Researcher: The target is the bacterial toluene-4-monooxygenase system protein B.

Target sequence: MALFPLSSNFEGDFVLQLVAVDTENTMDEVATAAAHHSVGRRVKARPGHILRVRRQGSKECLPRTMKVADSGLKPTECVEVIWEPAQQ

Starting minibinder: SEPKRVLREIAKEKGLPEAKSEKDYFYEIQRYLNRPHWKELFKKLPLSKKDRKFIDDLQDRPNFFWRELSPKQKKILKRIAKENGLNPDFQ

The predicted pose of the binder on its target:
Amino acid sequence: MALFPLSSNFEGDFVLQLVAVDTENTMDEVATAAAHHSVGRRVKARPGHILRVRRQGSKECLPRTMKVADSGLKPTECVEVIWEPAQQ
Amino acid sequence: SEPKRVLREIAKEKGLPEAKSEKDYFYEIQRYLNRPHWKELFKKLPLSKKDRKFIDDLQDRPNFFWRELSPKQKKILKRIAKENGLNPDFQ
């Protein structure tokens, strides 16, 4: 359990936000933390969508329940946080 | 504190100066990360002469980053982003 800063490249934002998360946080919790810095500021919320996290430049998102500690991400590494339509 | 120590080590690795607080380290690291990002992001856009000058003037400031921008400057940046497809959800 330790402070882990990530650089959030949030979809629709043009400012990288340094986001303080924890090594025990899941990718969903990372996305939520990133949203606090971008949504309602430079990015408008999208009803009916969820957020996903992927490495900068990757097409594949990291599993939602994967912990930061298990992700291979490095401190300050840039991740993309993207909107995905919610499914039932 | 441990959070300040973690951020200090990251700042040291990136060649950034010592700061007084955890918050100051956090902002310096964020500014460092954003300078190359902004250069790449706006380099490719077909900006008007006026908008290019605005962007260039901002990028040349040594202490530039988002929280230092005025509401008027933020509004201009949001318009530029919207007109160039960077954030289709901007108001």
């Amino acid at each position: 359990m330790a402070l882990f800063p990530l650089s959030s490249n949030f979809e629709g934002d043009f400012v990288l936000q340094l986001v303080a998360v924890d090594t025990e946080n899941t990718m969903d919790e990372v996305a939520t933390a990133a949203a606090h810095h971008s949504v309602g500021r430079r990015v408008k919320a999208r009803p009916g969508h969820i957020l996903r996290v992927r490495r900068q430049g990757s097409k594949e998102c990291l599993p939602r329940t994967m912990k930061v500690a298990d992700s291979g991400l490095k401190p300050t590494e840039c991740v993309e946080v993207i909107w995905e339509p919610a499914q039932q | 504190s441990e959070p300040k120590r973690v951020l200090r080590e990251i700042a040291k690795e990136k060649g950034l100066p010592e700061a007084k607080s955890e918050k100051d380290y956090f902002y310096e690291i964020q500014r460092y990360l954003n300078r190359p990002h902004w250069k790449e992001l706006f380099k490719k856009l077909p900006l008007s002469k006026k908008d290019r000058k605005f962007i260039d003037d901002l990028q040349d400031r040594p202490n530039f980053f988002w929280r230092e921008l005025s509401p008027k400057q933020k509004k201009i940046l949001k318009r530029i982003a919207k007109e160039n497809g960077l954030n289709p959800d901007f108001q």

Modeller: All structures and binding effects here are predicted by computation, not measured in a laboratory.

Researcher: What does Leu7→Val + Ile29→Leu do to the starting binder?

Modeller: Computed binding goes down sharply. In the starting design, Leu7 in the binder's first helix rests against target Leu3, and Ile29 in the second helix against target Leu18. The variant has no reliable placement on the target. Both swaps keep a greasy side chain, so shape may matter here, though their effects cannot be separated. The starting design remains the running best.

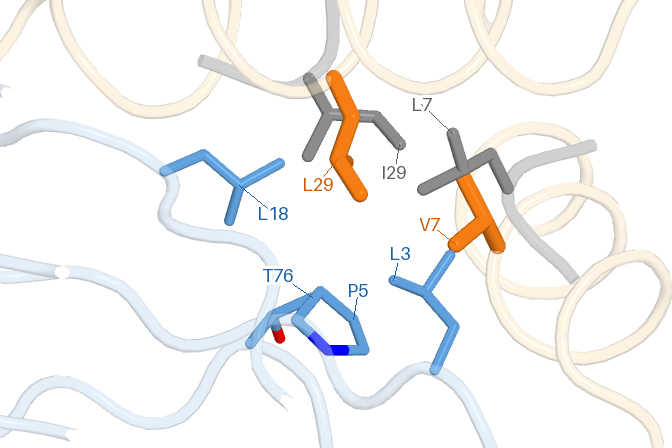
Leu7→Val + Ile29→Leu, with old side chains in gray, new ones in orange, and target Leu3, Pro5, Leu18 and Thr76 in blue. In every panel, a dashed line is a polar contact in that particular model; only those that persist from model to model count as bonds in the text.

Researcher: And Ile10→Gly + Trp66→Gln?

Modeller: That pair is predicted to be harmful. Binder Ile10, in the first helix, covers target Pro5 and Thr76, while the loop residue Trp66 lies against target Phe14, Val15 and Arg42. Both swaps remove nonpolar surface, and glycine also tends to loosen a helix. Either could explain why the variant's docking becomes uncertain.

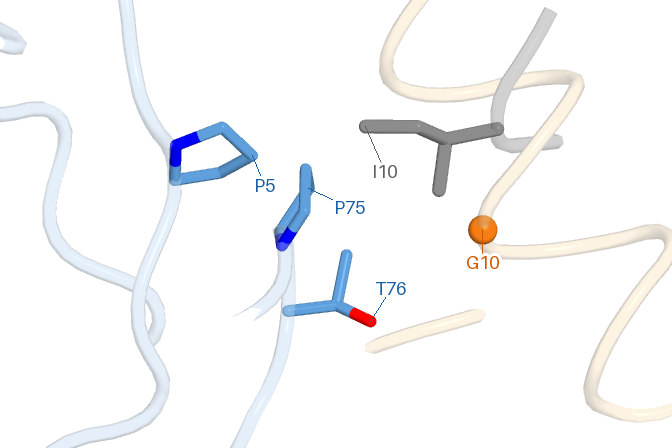
Ile10→Gly beside target Pro5, Pro75 and Thr76.

Researcher: How about Glu40→Tyr + Asp89→Gln?

Modeller: Computed binding goes up a great deal, and this becomes the running best. Glu40, in the binder's third helix, has no lasting contact, whereas Tyr40 leans on target Val15 and forms a backbone-to-backbone hydrogen bond with target Phe14. In the binder's tail, Asp89 only grazes target Lys44, and Gln89 holds nothing steadily.

The binder also shifts. Its Lys39 gains a hydrogen bond to target Asn9, and Lys39 and Lys43 settle against target Phe14. Binder Trp38 loses its bond to the Phe14 backbone and its contact with target Val15, and binder Leu41 leaves Phe14. The tyrosine looks the likelier contributor, its ring suiting a nonpolar neighbour, but the swaps arrive together and both carry forward.

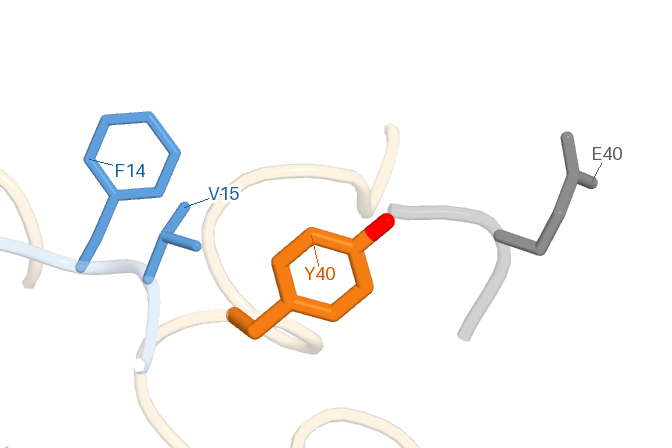
Glu40→Tyr with target Phe14 and Val15, the old binder overlaid on the new pose.

Researcher: On that background, what comes of Leu33→Phe + His37→Glu?

Modeller: The prediction is a large loss of binding. Leu33, in the binder's second helix, lightly brushes target Ser7, Leu16, Leu18 and Thr76, and His37 in the following loop rests on target Leu16. No dependable pose emerges. Phenylalanine might crowd that space, or glutamate's charge might sit poorly beside a leucine.

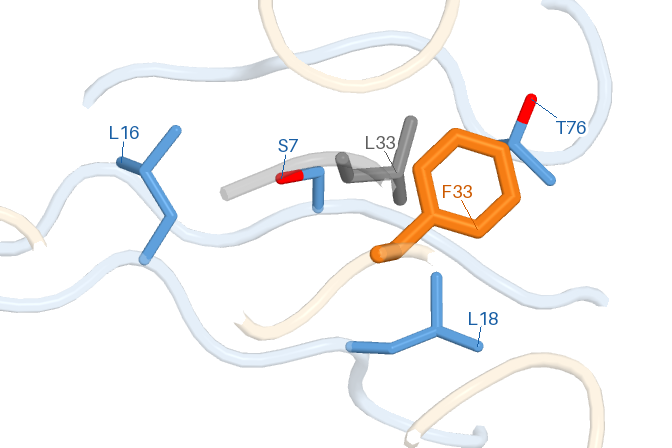
Leu33→Phe among target Ser7, Leu16, Leu18 and Thr76.

Researcher: What about Leu33→Tyr + Lys43→Ile?

Modeller: It is predicted to be very harmful, and the binder's placement is again uncertain. Position 33 takes another bulky ring, while the third helix gives up Lys43, whose long, flexible chain lies against target Phe14. A short, branched isoleucine may not reach as far, but either swap could be responsible.

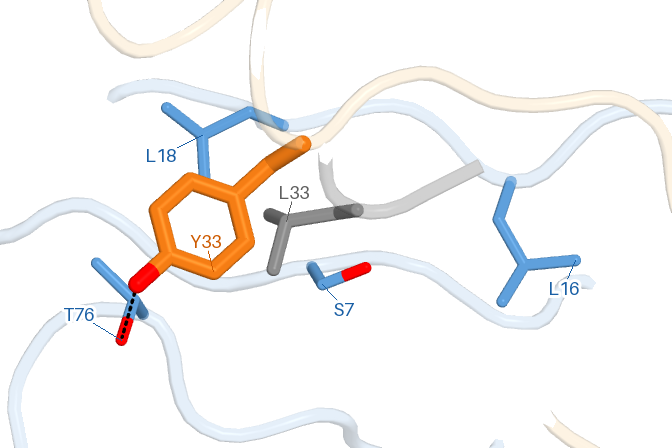
Leu33→Tyr with target Ser7, Leu16, Leu18 and Thr76.

Researcher: What happens with Tyr40→Glu + Asn63→Asp?

Modeller: Computed binding falls steeply, and the binder docks differently. Back as glutamate, position 40 loses its hold on target Phe14 and Val15. The binder's loop residue Asn63 has a backbone hydrogen bond to target Glu11, but Asp63 keeps no stable contact. Repulsion from Glu11 is plausible, as is a cost from removing the tyrosine ring.

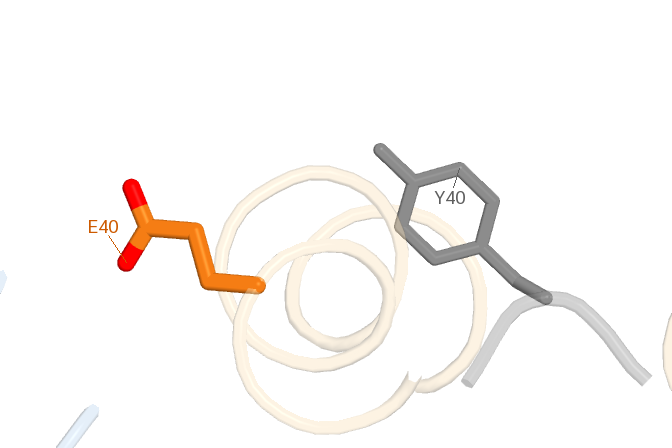
Tyr40→Glu, the old binder overlaid on the new pose, with no target residue near enough to draw.

Researcher: And Pro3→Glu by itself?

Modeller: This swap is predicted to be helpful. Near the start of the binder's first helix, Pro3 scarcely reaches target Leu3, whereas Glu3 rests against it. Glutamate's methylene groups can probably meet the leucine while its charge stays in water, and an acidic residue generally suits a helix's first turn. Glu3 joins Tyr40 and Gln89 in the running best.

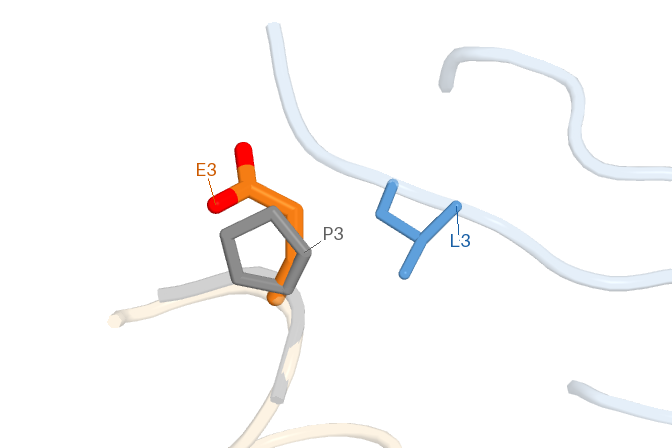
Pro3→Glu next to target Leu3.

Researcher: How does Leu33→Val + Tyr40→Phe compare with that?

Modeller: Computed binding goes down by a wide margin, and the pose is a different one. Val33 sits against target Thr76, while Phe40 meets target Gln56 instead of Phe14 and Val15. Tyr40's hydrogen bond to Phe14 uses its backbone, so the missing hydroxyl does not directly explain the loss, and shortening position 33 may contribute.

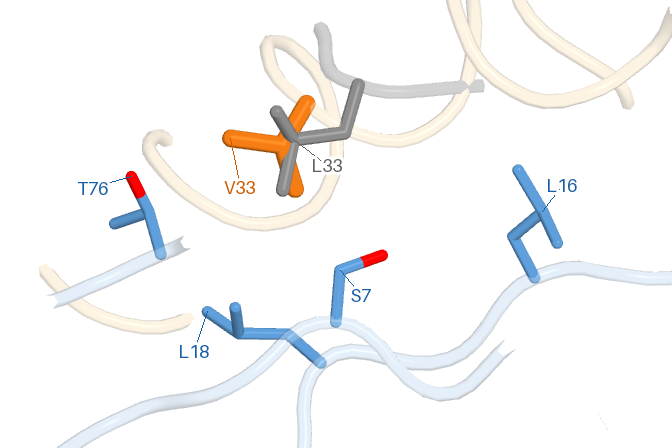
Leu33→Val near target Ser7, Leu16, Leu18 and Thr76.

Researcher: What does Phe64→Leu do?

Modeller: It is predicted to do substantial harm. Phe64, in a binder loop, only skims target Glu11, Gly12 and Asp13, yet the leucine variant cannot be placed with confidence. Such light contacts do not explain the result. The ring may instead support the shape of the loop.

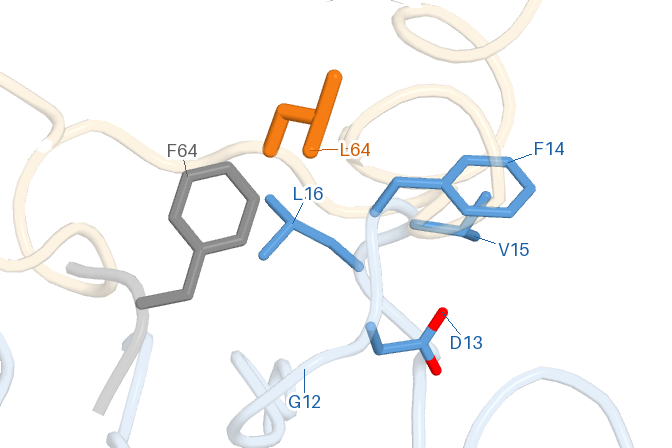
Phe64→Leu with target Gly12 through Leu16, the variant overlaid on the earlier design's pose.

Researcher: And Trp66→Tyr, in the same loop?

Modeller: Computed binding drops heavily. In the running best, Trp66 no longer has a persistent target contact, and Tyr66 has none either. The losses appear elsewhere: binder Tyr40 leaves target Val15, and binder Arg67 loses its hydrogen bond to the backbone of target Gly57. The larger ring may help position those residues.

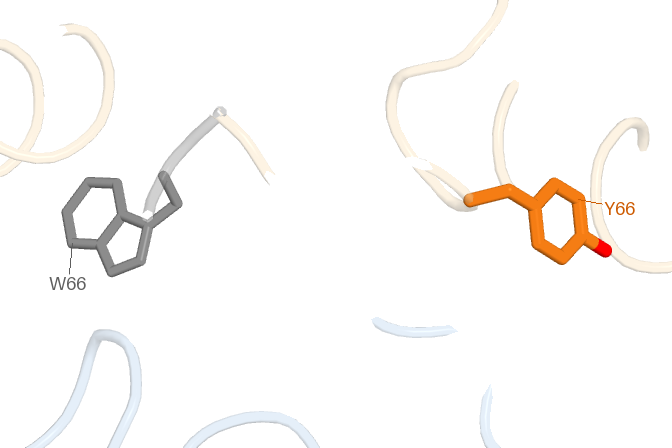
Trp66→Tyr, the old binder superimposed on the new pose, with no target residue within drawing range.

Researcher: What is the outcome for Leu7→Ile + Ile29→Glu?

Modeller: A large fall in computed binding, with no trustworthy pose. The original side chains meet target Leu3 and Leu18, respectively. Isoleucine moves the branch point at position 7, and glutamate brings a charge to a greasy contact at 29. Burying that charge is probably costly, although the pair does not isolate it.

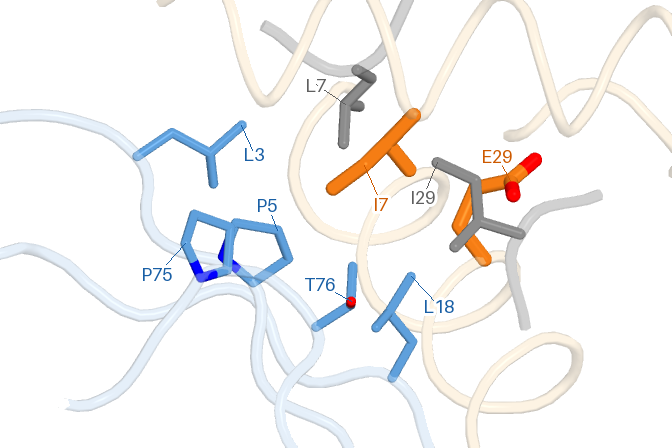
Leu7→Ile + Ile29→Glu with target Leu3, Pro5, Leu18, Pro75 and Thr76, the variant overlaid on the earlier design's pose.

Researcher: How does Leu7→Met + Gln59→Phe fare?

Modeller: The pair is predicted to be strongly harmful. Met7 keeps target Leu3 and also reaches Pro5, while in the binder's fourth helix Phe59 loses glutamine's faint contact with target Gly12 and Phe14. The binder shifts, bringing its Trp38 and Trp66 onto Phe14 but breaking the hydrogen bonds from its Lys14 to target Thr76 and its Lys39 to target Asn9. The added nonpolar contact apparently does not compensate.

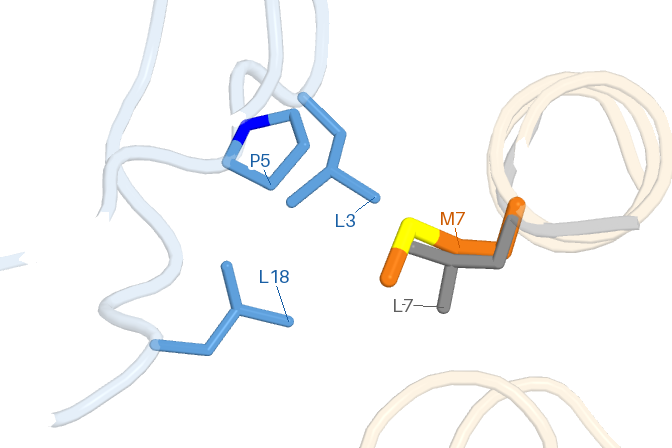
Leu7→Met beside target Leu3, Pro5 and Leu18.

Researcher: What about Asn34→Gln?

Modeller: Computed binding goes down. Asn34, in the binder's second helix, lies against target Leu16 and hydrogen-bonds to its backbone. Glutamine does both too, but the binder moves: its Lys39 lets go of target Asn9 and Phe14, and its Tyr40 loses the bond to Phe14, even as its Leu41 and Trp66 reach that residue. Keeping the local bond with a longer side chain may displace the rest.

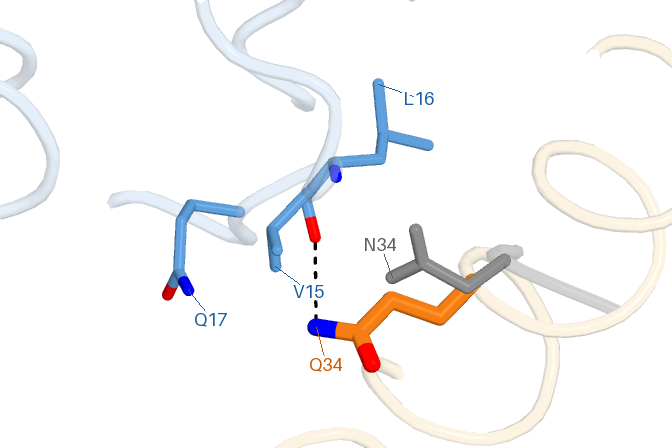
Asn34→Gln alongside target Val15, Leu16 and Gln17.

Researcher: And Glu3→Pro + Asn34→Leu?

Modeller: Here computed binding goes far down. Pro3 returns to a glancing contact with target Leu3. Leu34 still touches target Leu16, but has no amide to bond with its backbone. As the pose shifts, binder Lys14 leaves target Thr76, and binder Tyr40 loses its bond to target Phe14. Undoing the Glu3 gain probably explains some of this, and the missing amide may add to it.

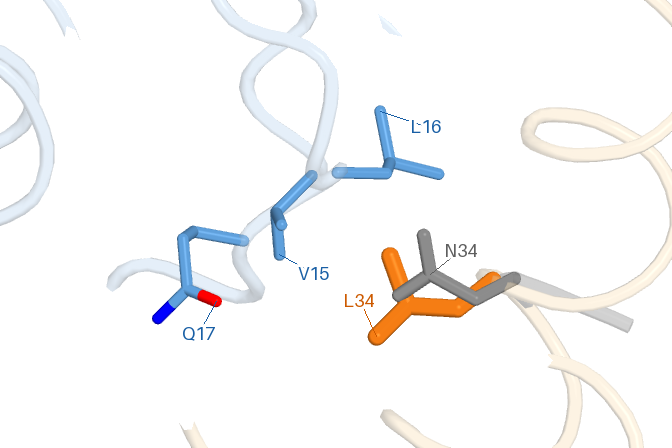
Asn34→Leu with target Val15, Leu16 and Gln17.

Researcher: What follows from Lys14→Tyr?

Modeller: It is predicted to be very harmful. Lys14, in the binder's first helix, touches and hydrogen-bonds to target Thr76, and so does tyrosine. However, the binder slides, with its His37 and Trp38 gaining target Val15 while its Lys39 and Tyr40 lose their bonds to target Asn9 and Phe14. A rigid ring may satisfy Thr76 only at the expense of those distant contacts.

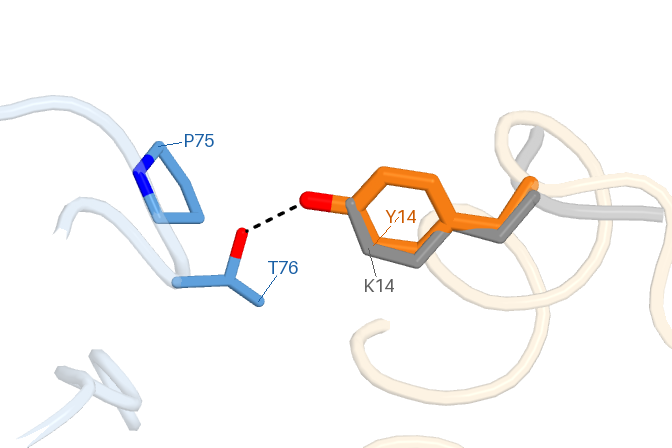
Lys14→Tyr near target Pro75 and Thr76.

Researcher: How about Phe65→Leu?

Modeller: Computed binding declines sharply. From its binder loop, Phe65 spreads across target Asn9, Glu11, Glu80 and Ile82, whereas leucine makes no lasting contact. The pose shifts, and binder Lys14 and Lys39 lose their hydrogen bonds. A broad, flat ring seems to span this partly polar surface in a way leucine cannot.

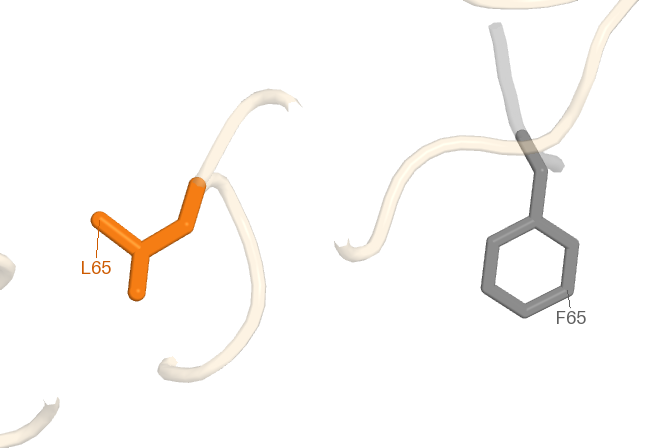
Phe65→Leu, the old binder overlaid on the new pose, with no target residue close enough to show.

Researcher: What does Lys39→Ser + Pro62→Tyr give?

Modeller: A strongly harmful prediction, without a reliable docking. Binder Lys39 bonds to target Asn9 and lies along target Phe14, and serine is probably too short to do both. Binder Pro62 only grazes target Glu11 and Arg46, but may stiffen its loop. The damage could come from either swap.

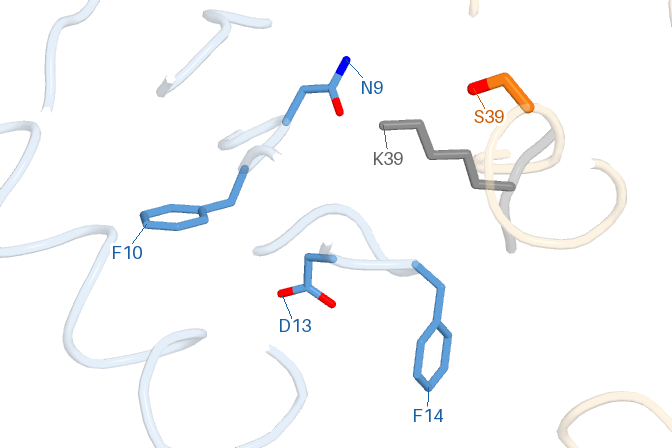
Lys39→Ser with target Asn9, Phe10, Asp13 and Phe14.

Researcher: And Val6→Ile + Arg67→Lys?

Modeller: Computed binding goes down greatly. In the binder's first helix, Val6 sits against target Leu3, which Ile6 hardly meets. The loop residue Arg67, despite the like charge of nearby target Arg54, forms a salt bridge with target Glu80, bonds to the backbones of target Gly57 and Ser58, and rests on Gly57 and Lys59. Lys67 retains none of this, and the pose shifts. Arginine's several hydrogen-bond donors may matter beyond its charge, though Ile6 could share the blame.

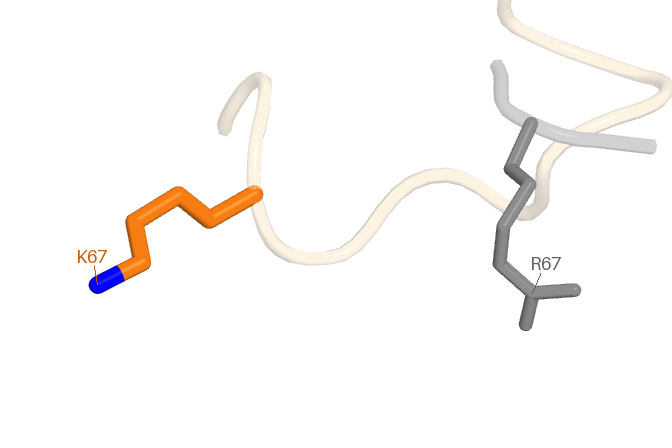
Arg67→Lys, the old binder superimposed on the new pose, with no target residue near enough to appear.

Researcher: Which design is best overall?

Modeller: The one carrying Pro3→Glu + Glu40→Tyr + Asp89→Gln. Its computed binding is far above the starting design's, and its interface is predicted with confidence.

Final sequence: SEEKRVLREIAKEKGLPEAKSEKDYFYEIQRYLNRPHWKYLFKKLPLSKKDRKFIDDLQDRPNFFWRELSPKQKKILKRIAKENGLNPQFQ

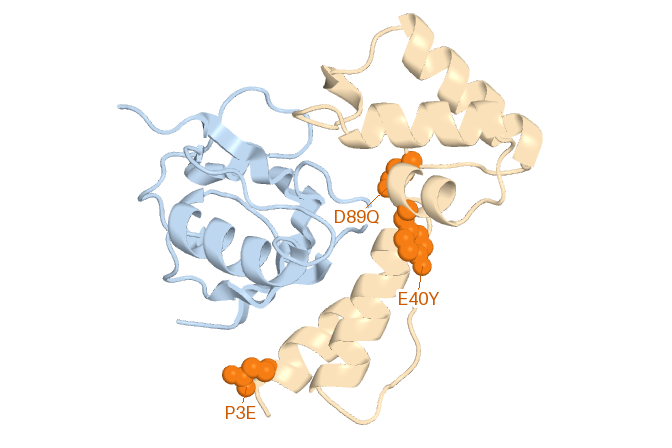
The whole final complex, with the target pale blue, the binder pale orange, and binder Glu3, Tyr40 and Gln89 as orange spheres.

Researcher: So what does this target want from a binder?

Modeller: The predictions favor closely fitted nonpolar contact over target Leu3, Pro5 and Leu18, supplied by binder Val6, Leu7, Ile10, Phe26 and Ile29, with glutamate preferred to proline at position 3. Along the target's backbone from Phe14 to Leu18, they favor hydrogen bonds from the amides of binder Gln30 and Asn34 and from the backbone of Tyr40, a residue that also covers target Val15.

Flexible binder lysines at 14 and 39 reach target Thr76 and Asn9, and Lys43 rests on target Phe14. In the binder's loop, the predictions favor an aromatic Phe65 over target Ile82 and its neighbours, and Arg67 beside target Glu80. Phe64 and Trp66 are worth keeping despite little direct contact.

On the less certain evidence of paired swaps, avoid resizing binder Leu33 or putting acids at 29, 37, 40 or 63. Treat even conservative swaps with care, since a side chain can keep its own contacts while shifting the binder and lowering predicted binding.